The surface covered by this minibinder is a group of largely nonpolar β-strands, together with the adjoining loops and N-terminal segment, on the Cupin 2 conserved barrel protein from Burkholderiales. All structures and binding outcomes described here are computed predictions, and none comes from an assay.

Target sequence: MAIAHLSSGESIDVRPLGAGIQGAQTLALFKSADLEVMRLVLPKGKGMASHSVQGDITLQCMEGEIEVSVDGRSSMLEAGHLMYLSGRVPHSLTARVDASALLTIALRK

Starting binder, 78 residues: GVEKLFKIKKSNLDMLFIALMMEFEDSKYQKALKRIKKKLVNGEKLSKKEMKIYKKALRILYKIYPKFMEIVIKDNED

Predicted starting complex, target first:
């Protein structure tokens, strides 16, 4: 069970999990007044149903490949790549191989 | 418990619903959960059927990810 709500000034290793991805879970890293950061762990073939969030987001793929669907169009987010989506844009995710990613959410509109 | 999330703060919706959209991706409740989020974002009341689905989904998520849910609940209390 992964628990990490970092205090200001604390750090956490978010490098690719590699083989450790098999036992890992999605983790809420921290939430401040302005930002929320999660590390997503998506086994191959799993993802996130279409939804939107209020604030702007970035999705940075740390390992694997994540197909991101926006407006009925799909693109591949590869390891080392980052995608920006403005607030309220509906999107869905599907991992094409086991993947982990950093999701940053701006909490103010 | 999860009953504290029945009146969830808007600032906690995205984290909670990311977990719900991941866990219920293949569920018959997926469309209802999307509508539920939209209503909660807009400050709208859930129907009786929607509230039952929401409560069930929260209880399932708590069984699977109890420590994550405790973090969400604690953040909601502040």
């Amino acid at each position: 069970m992964a628990i990490a709500h970092l205090s200001s000034g604390e750090s956490i290793d978010v490098r690719p999990l590699g083989a450790g991805i098999q036992g890992a879970q999605t983790l809420a890293l921290f939430k401040s007044a302005d930002l929320e950061v999660m590390r997503l762990v998506l086994p191959k073939g799993k993802g996130m149903a279409s939804h939107s969030v209020q604030g702007d987001i970035t999705l940075q793929c740390m390992e694997g490949e994540i197909e991101v669907s926006v407006d009925g169009r799909s693109s591949m987010l590869e390891a080392g790549h980052l995608m920006y989506l403005s607030g309220r844009v509906p999107h869905s995710l599907t991992a094409r191989v086991d993947a982990s990613a950093l999701l940053t959410i701006a909490l103010r509109k | 418990g999860v009953e504290k999330l029945f009146k969830i703060k808007k600032s906690n919706l995205d984290m909670l619903f990311i977990a719900l959209m991941m866990e219920f991706e293949d569920s018959k409740y997926q469309k209802a959960l999307k509508r539920i989020k939209k209503k909660l974002v807009n400050g709208e009341k859930l129907s009786k059927k929607e509230m039952k689905i929401y409560k069930k989904a929260l209880r399932i998520l708590y069984k699977i990810y109890p420590k994550f849910m405790e973090i969400v609940i604690k953040d909601n209390e502040d």

The binder's second helix lays Met15, Ile18, Met21 and Met22 across a patch that includes target Met38, Met48, His51 and Leu103. Its third helix follows the target loop from Ala49 to Gln54, and its fifth reaches target Ile3, His5 and Ala28. Each step is made on, and compared with, the best variant so far, called the working design.

Step 1 swaps methionine 22 to leucine and isoleucine 64 to valine, and the model says the interface is about as strong as before. Leu22 keeps the packing on target Met48, gives up target Thr26 and makes a backbone hydrogen bond to target Lys46. The backbone of Val64 bonds to target Gln25, but binder Ser11 and Met21 lose their backbone hydrogen bonds to the target. Gains and losses may cancel, and neither swap is kept.

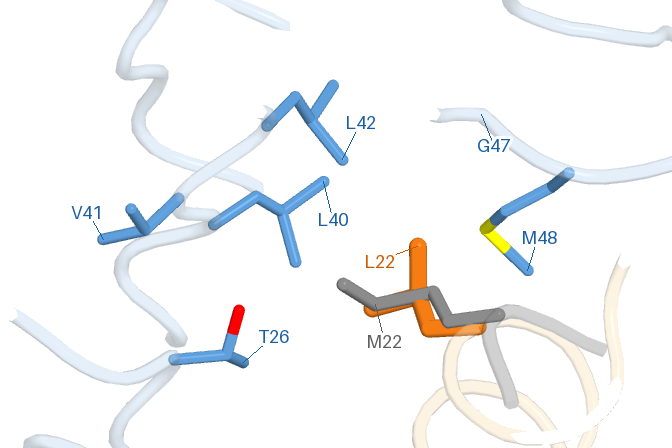
Methionine 22 to leucine, with the old side chain gray, the new one orange, and target residues including Thr26 and Met48 blue. In every panel, a dashed line is a polar contact in that particular model; only those that persist from model to model count as bonds in the text.

With the working design as the baseline, step 2, phenylalanine 68 to aspartate, lowers predicted affinity. The ring, on the fifth helix, rests against target Ala28, whereas the variant cannot be placed reliably on the target. A carboxylate is probably costly to bury against this nonpolar spot, and Phe68 stays.

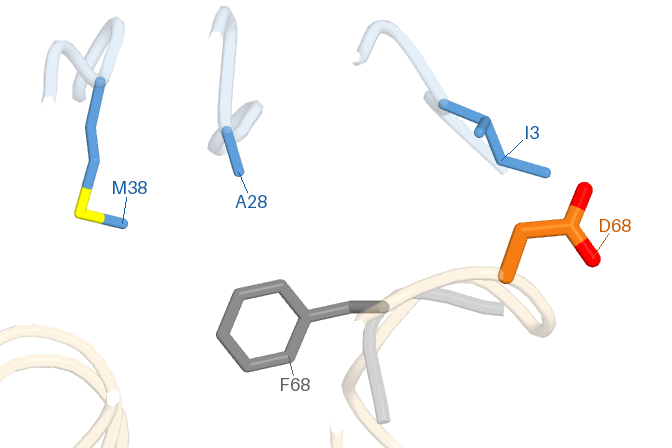
Phenylalanine 68 to aspartate, laid onto the earlier design's pose, near target Ile3, Ala28 and Met38.

If isoleucine 71 is swapped to glutamine, as in step 3, predicted binding goes up. Isoleucine only packs against target Ile3 and His5. Glutamine packs against target His5 and Ala28 and also hydrogen-bonds to the target backbone at Ile3 and Ala28, suggesting that its amide satisfies main-chain groups that a hydrocarbon cannot. Elsewhere, binder Met22 gains target Leu42 and binder Phe68 gains target Leu27. Gln71 is carried forward.

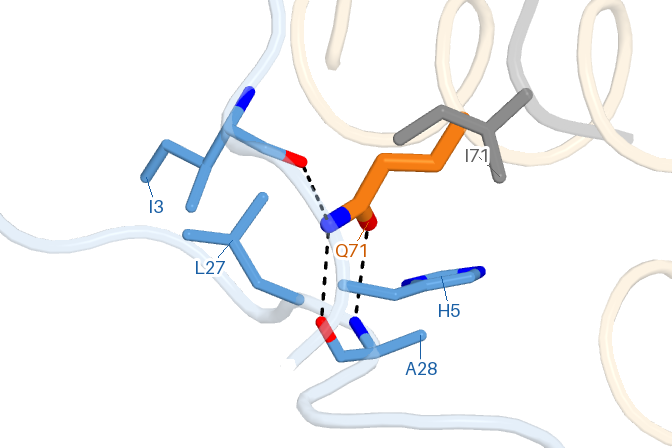
Isoleucine 71 to glutamine, with target Ile3, His5, Leu27 and Ala28.

For step 4, methionine 22 to threonine, computed affinity shows a decline from the working design. Methionine spans target Thr26, Leu42 and Met48, while threonine meets only target Lys46, and neighboring binder Met21 stops packing on target Ala49. The short, polar side chain seems unable to fill this nonpolar site, so the swap is dropped.

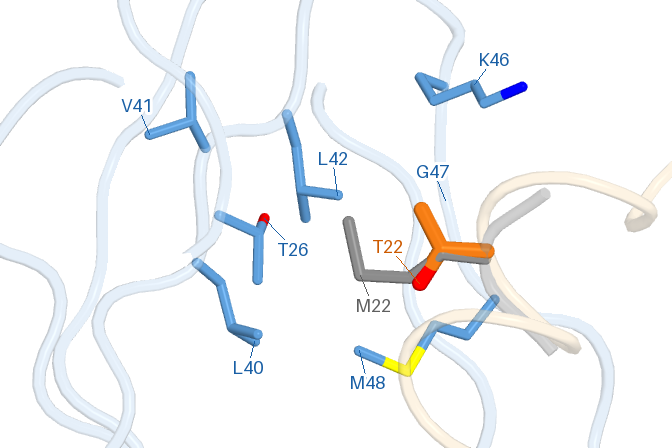
Methionine 22 to threonine, with target Thr26, Leu42, Lys46 and Met48.

Step 5 swaps serine 11 to aspartate and methionine 22 to tyrosine, which the model says greatly weakens the interface. In the working design, the Ser11 backbone bonds to target Lys31 and Met22 lies against target Leu42 and Met48. The variant has no dependable bound arrangement to compare. Tyrosine may be too bulky here, but either swap could be responsible, and both are discarded.

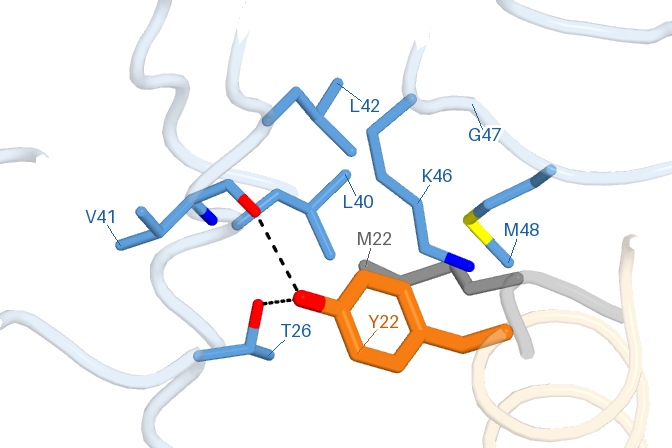
Methionine 22 to tyrosine, with target Thr26, Leu42 and Met48.

Against the working design, step 6, methionine 15 to alanine with glutamine 71 to arginine, keeps predicted affinity near baseline. Ala15 only grazes target Glu36 and Met38, where methionine packs. Arg71 exchanges glutamine's bonds to the target backbone for a hydrogen bond to target His5. New packing by binder Asp14 on target Gln54 and Ile105 may offset the losses. The working design is unchanged.

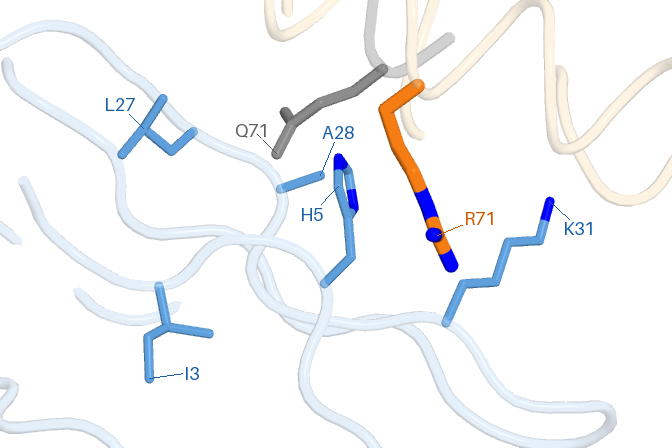
Glutamine 71 to arginine, with target Ile3, His5 and Ala28.

If isoleucine 18 is swapped to valine, as in step 7, modelled binding stays about level. Valine, one carbon smaller, loses target Val53 but still sits against target Met38, Met48 and Leu103, which apparently suffices. Ile18 is retained.

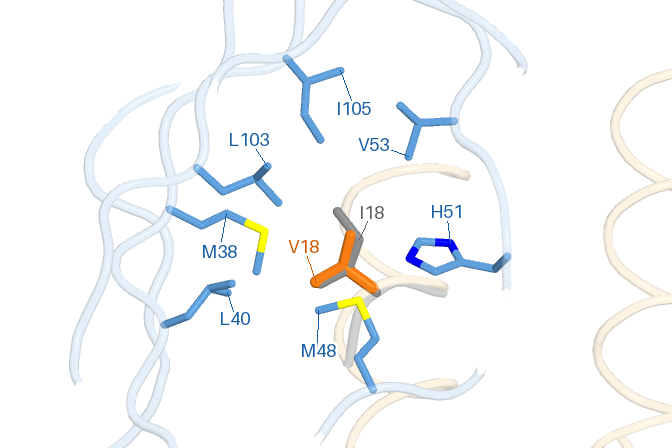
Isoleucine 18 to valine, with target Met38, Met48, Val53 and Leu103.

For step 8, serine 11 to tyrosine with methionine 21 to glutamine, the prediction is a decline in affinity. Met21 pairs its backbone with that of target Ala49 and leans on target Ala49 and His51. A polar amide might serve that packing less well, but the variant's placement is uncertain and the two effects cannot be separated. Neither swap is adopted.

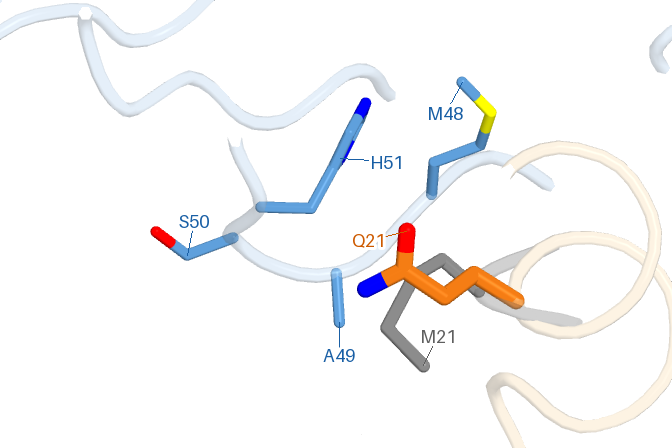
Methionine 21 to glutamine, with target Met48, Ala49, Ser50 and His51.

Step 9 swaps aspartate 26 to lysine and glutamine 30 to valine, and the model says the interface strengthens. Asp26, in a binder loop, forms a salt bridge with target Lys46 in the starting design but has no lasting contact by this stage. Lys26 merely brushes target Gly45, and Val30, on the third helix, touches target Ala49 more lightly than glutamine does. Binder Tyr65 gains a hydrogen bond to target Lys46, but the contacts at the swapped positions do not explain the improvement. Both swaps enter the working design.

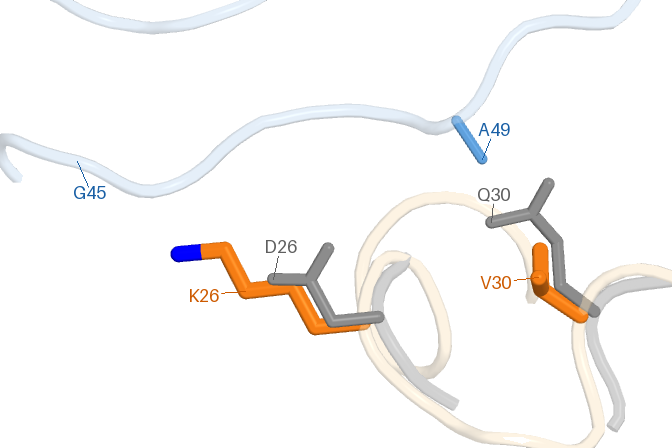
Aspartate 26 to lysine and glutamine 30 to valine, with target Gly45 and Ala49.

Relative to this working design, step 10, methionine 22 to valine with phenylalanine 68 to methionine, lowers computed affinity. Val22 keeps target Leu42 and Met48 but trades Thr26 for Lys46. Met68 only skims target Thr26 and Leu27, whereas the ring now packs on target Leu27 and Met38. Binder Ile18 also loses target Met48. Thinner nonpolar packing is a plausible cause, and the pair is set aside.

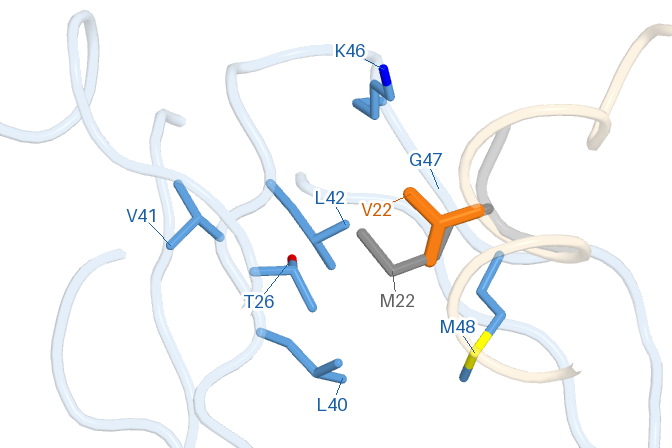
Methionine 22 to valine, with target Thr26, Leu42, Lys46 and Met48.

When step 11 swaps tyrosine 65 to asparagine and lysine 67 to aspartate, predicted binding goes up sharply. Asn65, in the loop before the fifth helix, still packs on target Gln25 and replaces tyrosine's hydrogen bond to target Lys46 with one to the backbone of target Thr26. Asp67 settles against target Ile3, whereas lysine hardly reaches target Leu27. A short amide bonded to the main chain may anchor the loop better than a bond to a flexible lysine, although the credit belongs to the pair. Both are carried forward.

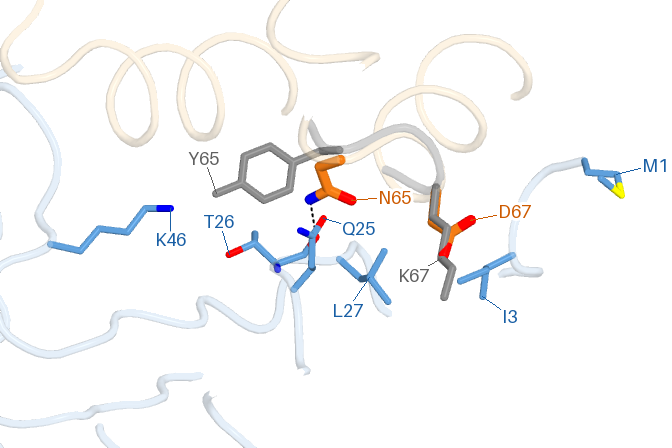
Tyrosine 65 to asparagine and lysine 67 to aspartate, with target Ile3, Gln25, Thr26 and Lys46.

For step 12, isoleucine 18 to methionine with glutamate 70 to valine, modelled affinity falls below that of the working design. Met18 gains target His51 and Ile105 but leaves target Met38, while either residue at binder position 70 rests on target Ala2. Binder Asp75 also comes close to target Glu36, so repulsion between like charges may contribute. Neither swap is kept.

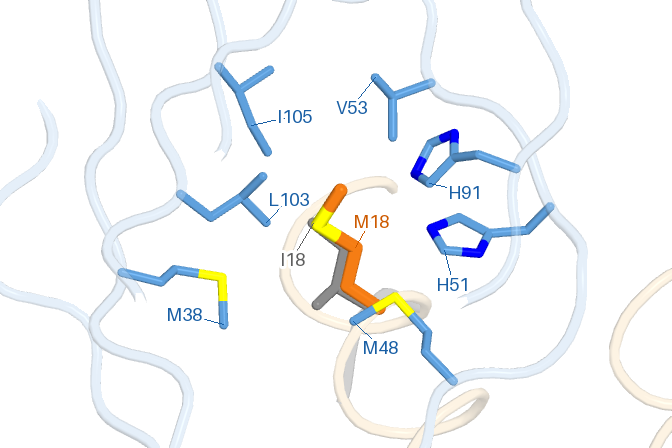
Isoleucine 18 to methionine, with target Met38, Met48, His51 and Ile105.

Step 13 swaps asparagine 12 to tryptophan and lysine 26 to threonine, which according to the model weakens the interface. Tryptophan exchanges a hydrogen bond to target Lys31 for packing on target His5, Ala28 and Lys31, and Thr26 finds no regular partner. Binder Asp14 and Asp75 lose their hydrogen bonds to target Gln54 and His5, respectively. The large ring may disturb the fit, or the loss of lysine may itself matter. Both swaps are dropped.

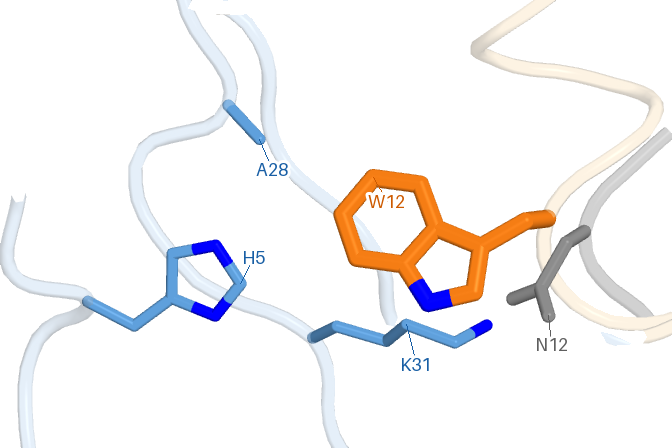
Asparagine 12 to tryptophan, with target His5, Ala28 and Lys31.

With the working design as reference, step 14, isoleucine 18 to tyrosine, holds predicted affinity near baseline. The ring gives up target Met38, extends to target Leu40, His51, His91 and Leu93, and hydrogen-bonds to His91. However, binder Met22 loses target Thr26, and binder Glu23 loses a salt bridge with target Lys46. The site appears to have room for a ring, at some cost farther along the helix, and Ile18 stays.

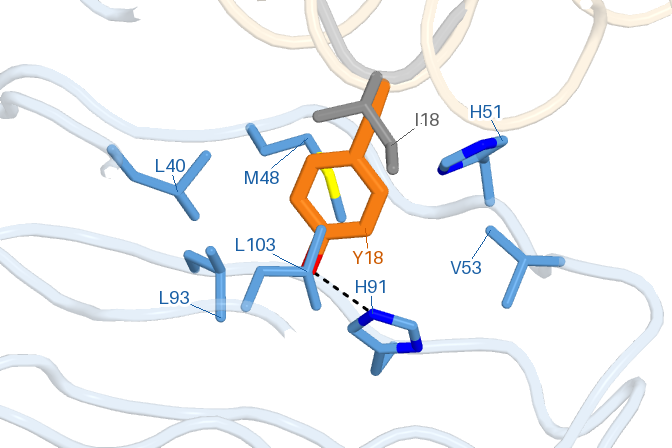
Isoleucine 18 to tyrosine, with target Leu40, His51, His91 and Leu93.

If lysine 26 is swapped to leucine, as in step 15, expected binding goes down. Lysine has only a glancing contact with target Gly45 and leucine has no persistent one, so direct contacts offer little explanation. The effect may run through the binder's loop conformation or overall charge. Lys26 is retained.

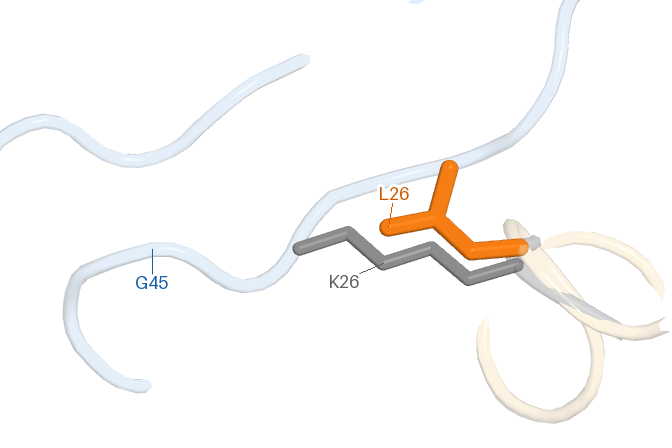
Lysine 26 to leucine, with target Gly45.

For step 16, methionine 21 to tyrosine with methionine 22 to isoleucine, computed affinity shows no clear departure from the working design. Tyr21 preserves the backbone pairing with target Ala49 and the packing on target Ala49 and His51. Ile22 keeps target Leu42, Lys46 and Met48, though not Thr26. The main contacts appear to survive, but neither swap is taken up.

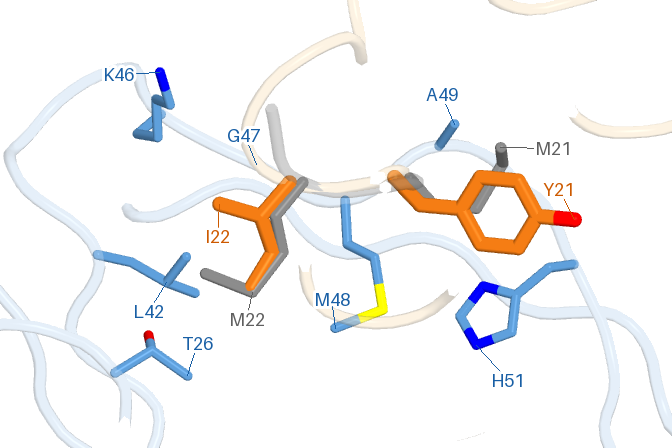
Methionine 21 to tyrosine and methionine 22 to isoleucine, with target Leu42, Met48, Ala49 and His51.

The highest-ranked variant is the working design from step 11: GVEKLFKIKKSNLDMLFIALMMEFEKSKYVKALKRIKKKLVNGEKLSKKEMKIYKKALRILYKINPDFMEQVIKDNED

It differs from the start by Lys26, Val30, Asn65, Asp67 and Gln71. Its predicted binding is far better, and its interface is modelled with confidence.

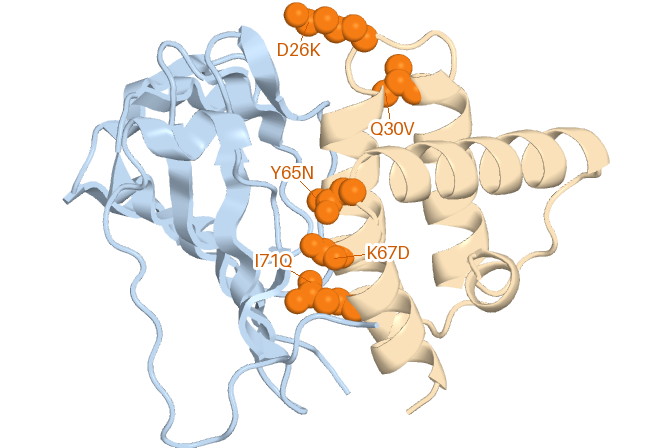
The whole final complex, with the target pale blue, the binder pale orange and the side chains that differ from the start as orange spheres.

On this target, the predictions favor a nonpolar helix face bordered by hydrogen bonds to the target backbone. Binder position 18 covers target Met48 and Leu103 about equally well as isoleucine, valine or tyrosine. Position 21 meets target Ala49 and His51 as methionine or tyrosine. Position 22 suits methionine, with leucine and isoleucine tolerated in paired swaps, and position 68 does best as phenylalanine against target Leu27 and Met38. At the border, the favored residues are the amides Gln71 and Asn65, which reach the main chain of target Ile3, Ala28 and Thr26, although Asn65 is tested only alongside Asp67. Lys26, introduced with Val30, is preferred despite its minimal contact.

The predictions argue against threonine at binder position 22, aspartate at 68 and leucine at 26, each unfavorable on its own. On the weaker evidence of paired swaps, they also discourage valine or tyrosine at 22, methionine at 18 or 68, glutamine at 21, tryptophan at 12, and aspartate or tyrosine at 11.